The target is a DUF664 domain-containing protein from Actinomycetes.

Target sequence: MSEPDREVLLRRLSGARRHILDQLEGLDDGQLRRAVLPSGWSCLGLVRHLTLSDERYWFEVVVAGREVDLPEDGLSDWVVGEHEQAAEVVGAYRAAVAAADDVLAVSDLGAPPARTEPWWEQVGLAFPDVRSVVLHVLVETATHAGHLDAARELLDGRRYIVL

Starting minibinder sequence: SPISDEELERDLEKIAEILKNFGPGSMGALWEALQSVYSKAKSPADKERVLRAIFKVFEEYGLNYSIQRYFFRKLTA

All structures and effects on binding described here are computed, and none has been tested by experiment.

## Step 1: Y65T

Binder Y65, in helix 4, hydrogen-bonds to target Y57 and W120 and lies against both, as well as W58 and W119. The design with threonine here underperforms the starting design in silico, so the start remains the incumbent. T65 keeps contact with target W58 and W119 but makes neither hydrogen bond. Threonine has a hydroxyl too, but probably cannot carry it far enough into this aromatic cluster.

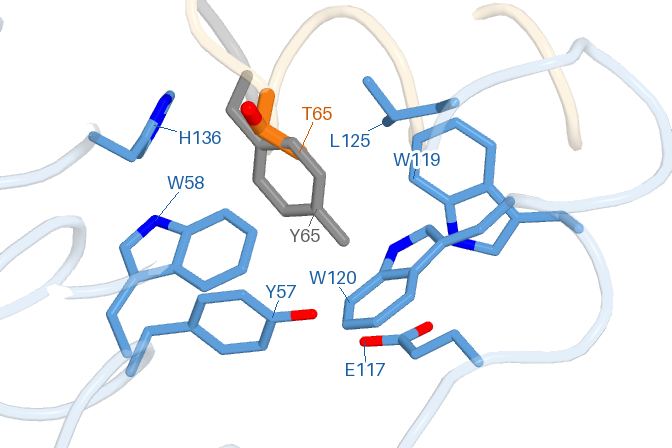
Y65T among target Y57, W58, W119 and W120, with the old side chain in gray, the new one in orange and target residues in blue. These views use one predicted model apiece and draw its polar contacts as dashes; only those that persist from model to model count as bonds in the text.

## Step 2: E48K

Binder E48, in helix 3, only grazes target Q122. The calculation favors lysine, and E48K is carried forward in the new incumbent. K48 forms a salt bridge with target E121. Binder R52 gains one to the same glutamate, while trading contact with target Q122 for G124. The likely benefit is that a negative charge near an acidic target residue has become a complementary positive one.

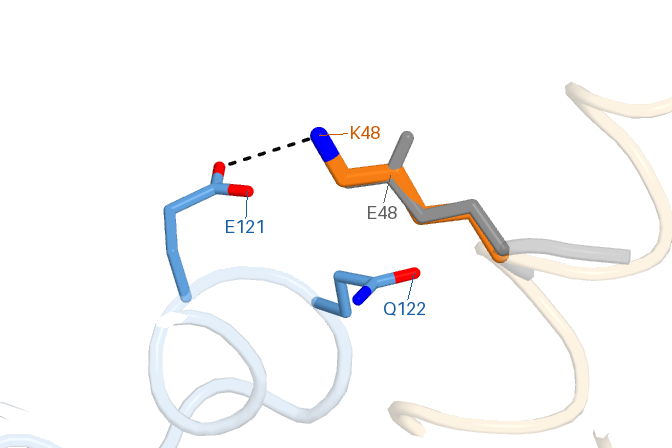
E48K with target E121 and Q122.

## Step 3: P24K

Binder P24, in helix 2, rests against target S39. With lysine in its place, the design is level with the incumbent in silico, and proline stays. K24 merely brushes target S39 and G40, which suggests that the proline's contact contributes little.

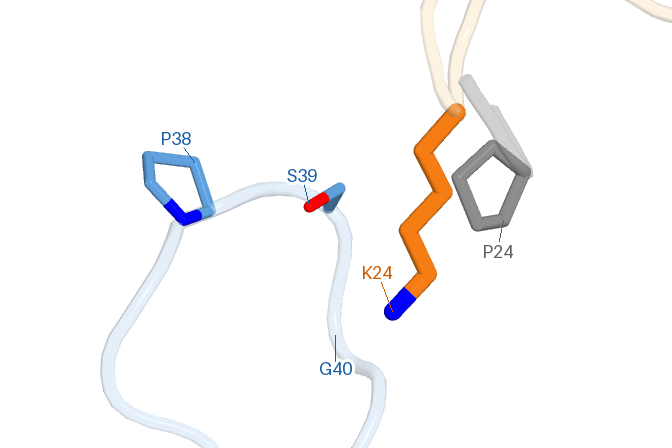
P24K near target P38, S39 and G40.

## Step 4: R69G

Binder R69, in helix 4, lies against target W119. Glycine is strongly disfavored by the calculation. G69 hardly reaches the tryptophan, binder Y65 loses its hydrogen bond to target Y57, and binder R52 and E59 lose contact with target G124 and L125, respectively. New contacts from binder Y65 and Q68 do not compensate. Arginine's long side chain probably helps cover the W119 ring, and glycine may also destabilize the helix.

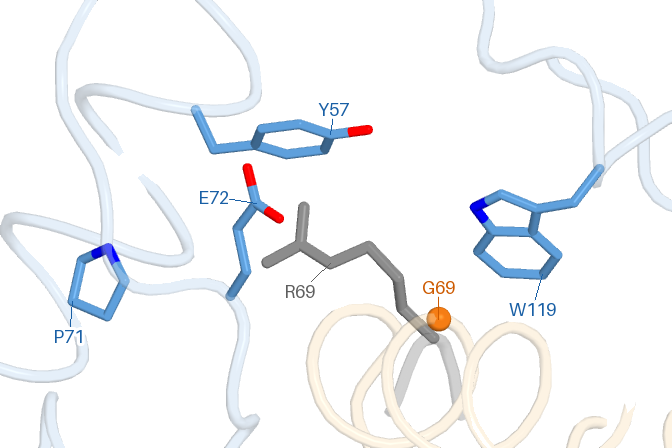
R69G with target Y57, P71, E72 and W119.

## Step 5: Y65L

Leucine replaces binder Y65, which in the incumbent hydrogen-bonds to target Y57 and W120 and contacts Y57, W58 and W119. This design underperforms by a wide margin in silico. L65 keeps target W58 but otherwise turns to L125, F127 and H136, and both hydrogen bonds disappear. Hydrophobic contact alone appears to be a poor substitute for a ring with a polar tip.

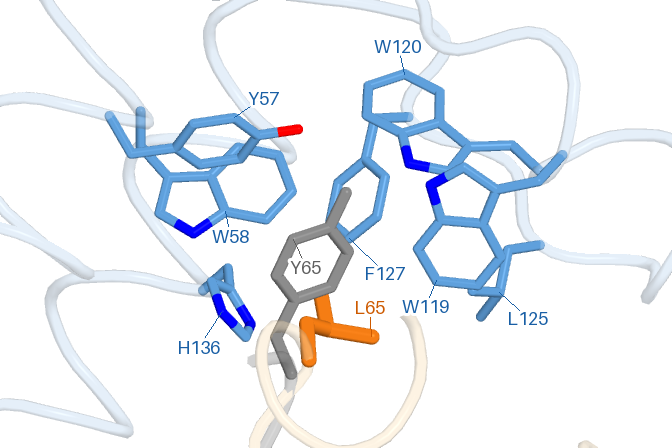
Y65L amid target Y57, W58, W119, W120, L125, F127 and H136.

## Step 6: L51Q

Binder L51, in helix 3, has only marginal contact with target Q122 and V123. The calculation heavily disfavors glutamine. The modeled complex is too uncertain for new contacts to be assigned. So small an original contact does not explain the loss; the leucine may instead support the binder's own fold, a role that a polar side chain would fill badly.

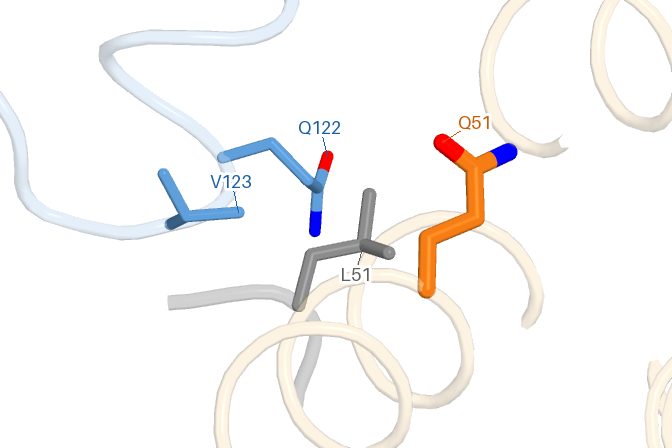
L51Q beside target Q122 and V123.

## Step 7: L51V

Valine now replaces binder L51 at the fringe of target Q122 and V123. It underperforms the incumbent in silico, though less severely than glutamine. V51 skims the same target residues, but binder K48 loses its salt bridge to target E121 and binder R52 loses contact with target G124. Valine is still hydrophobic but is shorter and less suited to a helix, so it may subtly displace those neighbors.

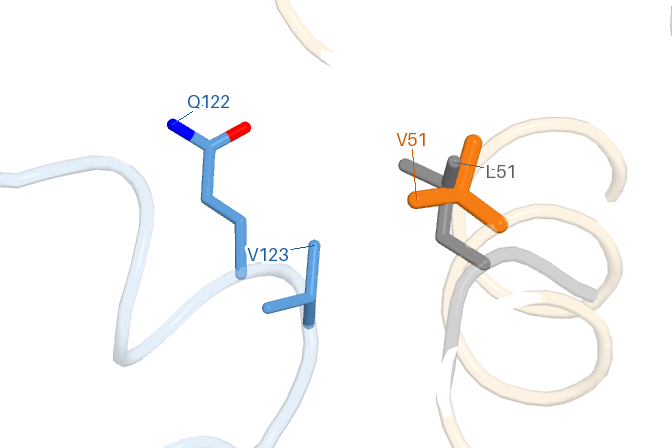
L51V beside target Q122 and V123.

## Step 8: M27L

In the incumbent, binder M27 of helix 2 just reaches target L75. The calculation is indifferent to the leucine replacement, which is not kept. L27 has no consistent contact with the target, so this light touch seems dispensable.

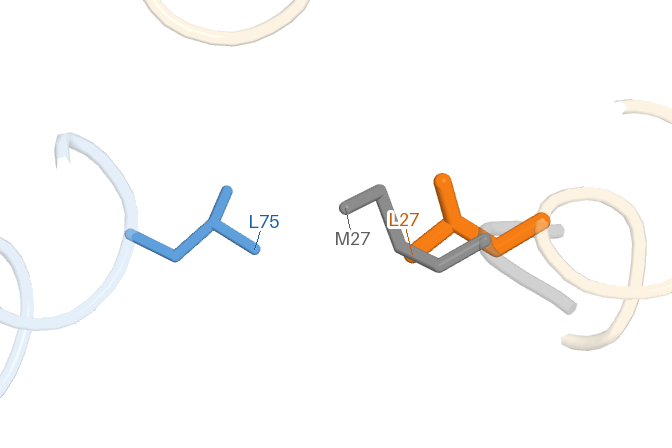
M27L near target L75.

## Step 9: I67H

Binder I67, in helix 4, makes glancing contact with target G74. Histidine performs about as well as the incumbent in silico, and isoleucine is retained. H67 forms no lasting contact with the target. The position probably sits too far toward the edge for its chemistry to matter much.

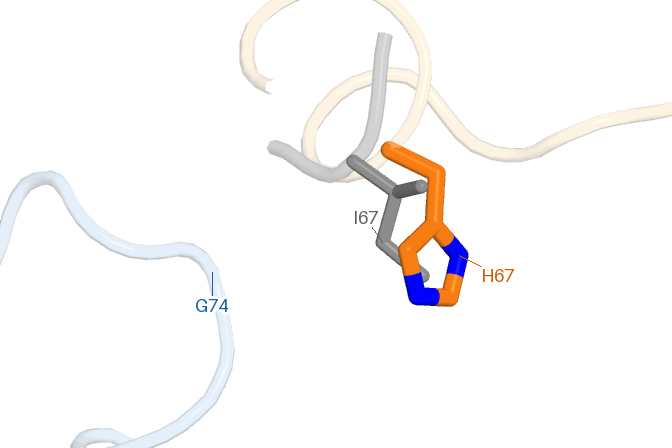
I67H near target G74.

## Step 10: Y65I

Isoleucine takes the place of binder Y65, the hydrogen-bond partner of target Y57 and W120 and a neighbor of W58 and W119. It is disfavored by the calculation. I65 touches all four of these residues plus target L125, but cannot make the tyrosine's hydrogen bonds. Binder R69 picks up a bond to target Y57, while the salt bridge from binder K48 to target E121 is lost. Filling the site apparently falls short of matching its polar groups.

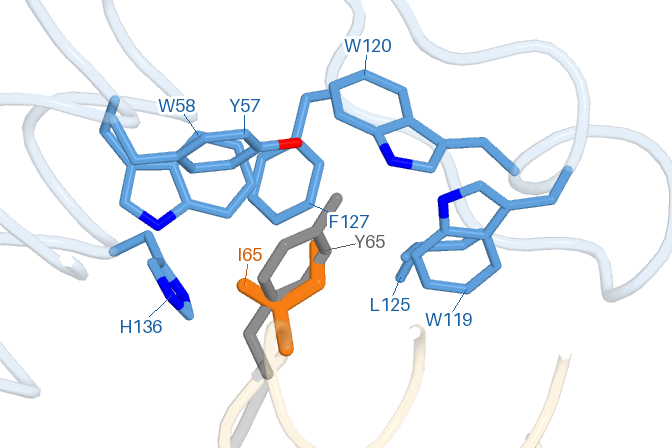
Y65I with target Y57, W58, W119, W120 and L125.

## Step 11: Y65R

This replacement puts arginine at binder Y65, which contacts target Y57, W58 and W119 and hydrogen-bonds to Y57 and W120. In silico, the result greatly underperforms the incumbent. Like leucine, R65 settles against target W58, L125, F127 and H136 with neither hydrogen bond. Arginine has length and donor groups, but probably the wrong geometry, and its charge may be costly in such nonpolar surroundings.

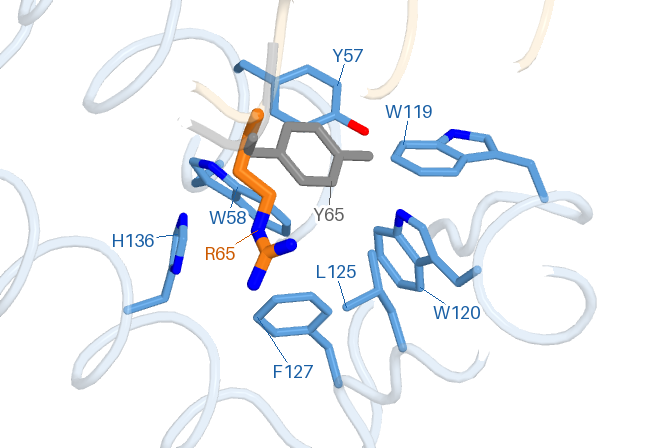
Y65R among target Y57, W58, W119, W120, L125, F127 and H136.

## Step 12: K48M

Binder K48 pairs with target E121 through a salt bridge. The calculation disfavors methionine, so lysine stays. M48 only brushes target Q122, and binder R52 also loses its salt bridge to E121. Because methionine is similar in length but neutral, the comparison suggests that the gain in step 2 owes something to the positive charge itself, beyond the removal of glutamate.

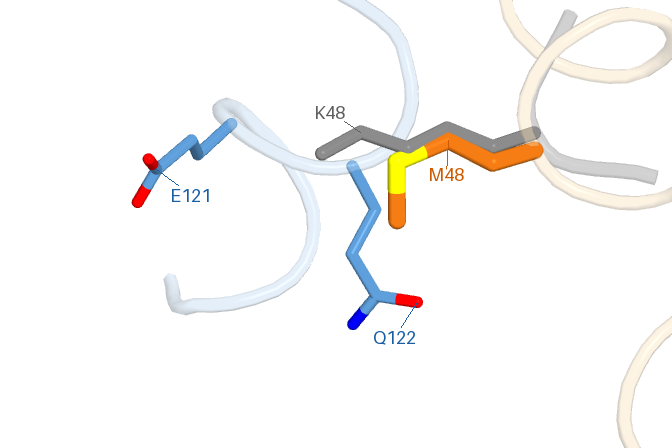
K48M with target E121 and Q122.

## Step 13: T76L

Binder T76, near the end of helix 4, has no persistent contact with the target. The leucine design outperforms the incumbent in silico and succeeds it, now carrying E48K/T76L. L76 sits against target W119 and Q122. Nearby contacts rearrange: binder K48 and R52 engage target Q122 as binder F72 leaves it, and binder F55 takes over target L125 from binder E59. The larger nonpolar side chain likely extends coverage of W119, and leucine also suits a helix better than threonine does.

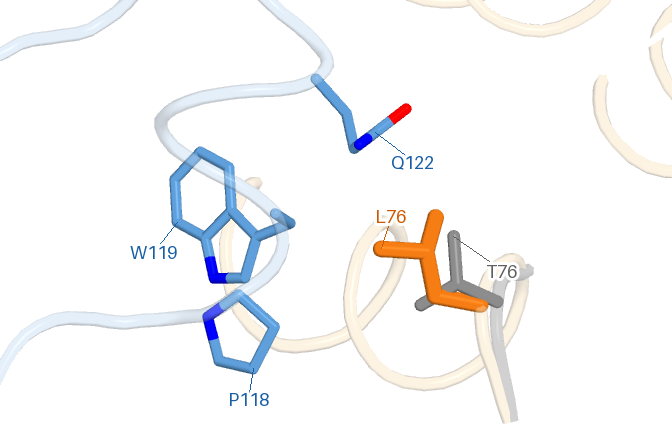
T76L with target P118, W119 and Q122, the old binder laid onto the new pose.

## Step 14: F72Q

Binder F72, in helix 4, nestles against target W119 and V123. Glutamine is sharply disfavored by the calculation. Q72 still touches W119 but loses V123, and binder R73 gives up its salt bridge to target E117 while gaining a hydrogen bond to the backbone of target E72. A flexible polar side chain probably cannot bridge the two hydrophobic residues as the phenyl ring does.

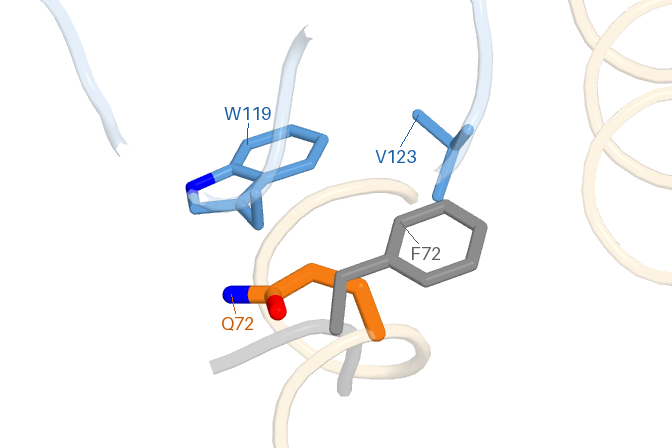
F72Q with target W119 and V123.

## Step 15: F55H

Binder F55, in helix 3, contacts target V123 and L125. Histidine is neither favored nor disfavored by the calculation, and the incumbent stands. H55 preserves both contacts and adds a hydrogen bond to the backbone of target V123. That bond may simply offset the cost of partly burying a more polar ring.

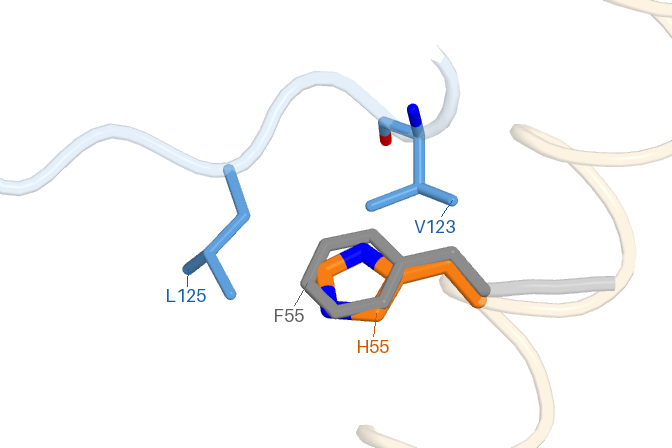
F55H against target V123 and L125.

## Step 16: Y65K

Lysine replaces binder Y65, which now touches target H136 as well as Y57, W58 and W119, and still hydrogen-bonds to Y57 and W120. The design underperforms in silico. Of these partners, K65 retains only H136. A flexible charged chain seems unable to supply either the tyrosine's broad face or its well-placed hydroxyl.

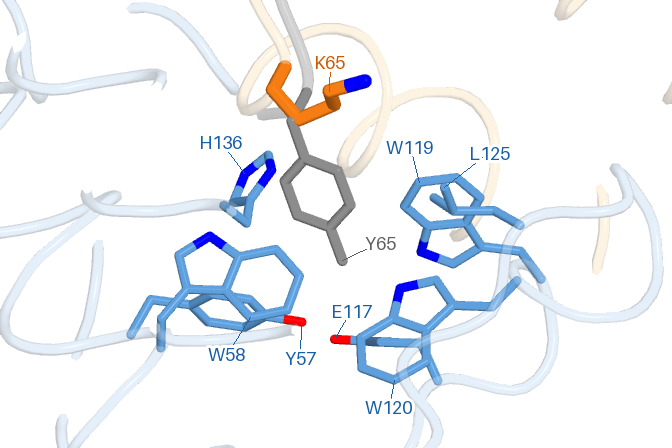
Y65K with target Y57, W58, W119, W120 and H136.

## Step 17: I67V

In the current incumbent, binder I67 rests on target G74. Shortening it to valine makes no appreciable difference in silico, and the replacement is dropped. V67 scarcely meets the glycine. As with histidine, giving up this contact appears to cost little.

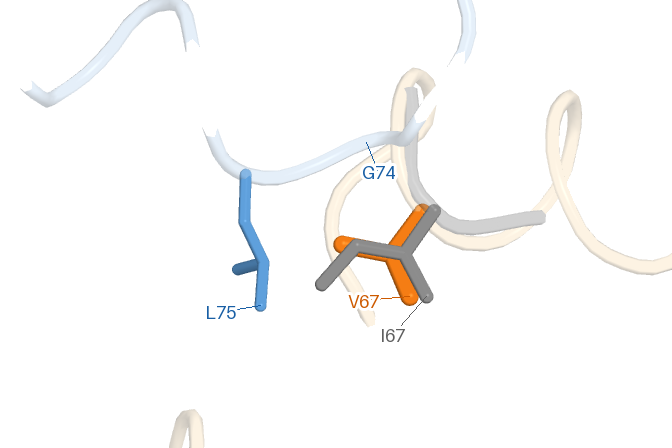
I67V near target G74 and L75.

## Step 18: F55Y

Tyrosine adds a hydroxyl to binder F55, whose ring lies against target V123 and L125. The calculation rates the two designs about equally, so phenylalanine remains. Y55 keeps both contacts and gains no hydrogen bond to the target. Together with histidine, this suggests that a ring serves here with or without a polar group.

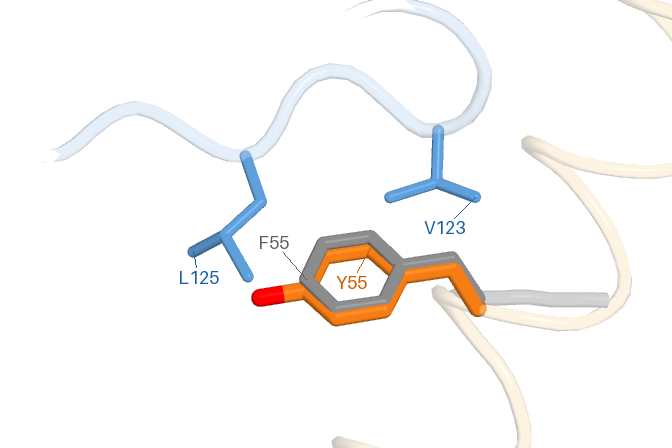
F55Y against target V123 and L125.

## Step 19: Y70N

Binder Y70, in helix 4, leans on target D73. Asparagine matches the incumbent in silico and is not adopted. N70 contacts target E72 and D73 and hydrogen-bonds to the D73 backbone, while binder Y65 loses contact with target H136. These changes may cancel, or this polar loop may offer little to gain.

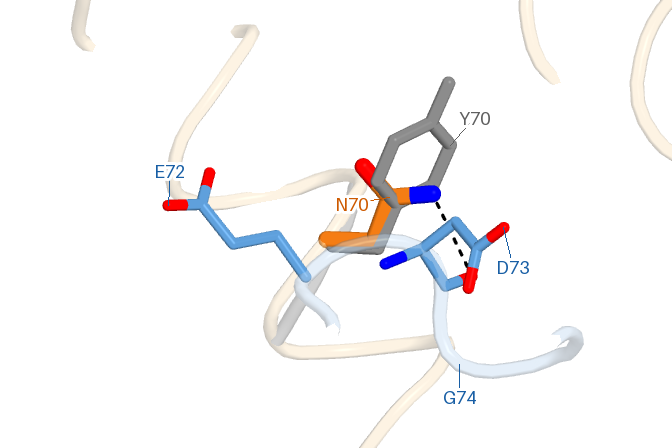
Y70N beside target E72, D73 and G74.

## What the predictions favor

The best design overall carries E48K/T76L. It far outperforms the starting design in silico, and its interface is modeled with confidence.

Final sequence: SPISDEELERDLEKIAEILKNFGPGSMGALWEALQSVYSKAKSPADKKRVLRAIFKVFEEYGLNYSIQRYFFRKLLA

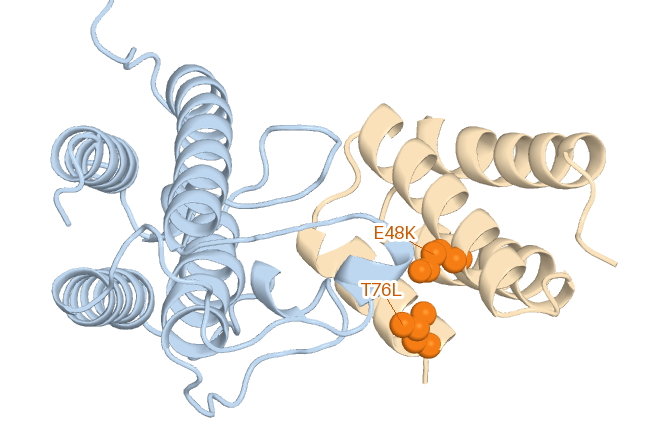
The whole final complex, with the target in pale blue, the binder in pale orange and the side chains changed by E48K/T76L as orange spheres.

The predictions favor a binder whose helix 4 covers the target's aromatic cluster. Tyrosine at binder position 65 contacts target Y57, W58, W119 and H136 and hydrogen-bonds to Y57 and W120. Every replacement tried there loses those bonds and is disfavored, although no other aromatic was tried, so the roles of ring and hydroxyl are not separated. Around target W119, the calculation prefers the long arginine at binder position 69, phenylalanine at 72 and leucine at 76.

On binder helix 3, the predictions favor a positive charge at position 48, facing target E121 alongside binder R52. Leucine is preferred at binder position 51 despite its slight target contact, while phenylalanine, histidine and tyrosine serve about equally at 55, against target V123 and L125. Binder positions 24, 27, 67 and 70 tolerate the replacements tried but gain nothing from them.

On the computed evidence, the changes to avoid in the binder are aliphatic, small polar or charged side chains at 65, glycine at 69, glutamine at 72, a polar or shorter residue at 51, and loss of the positive charge at 48.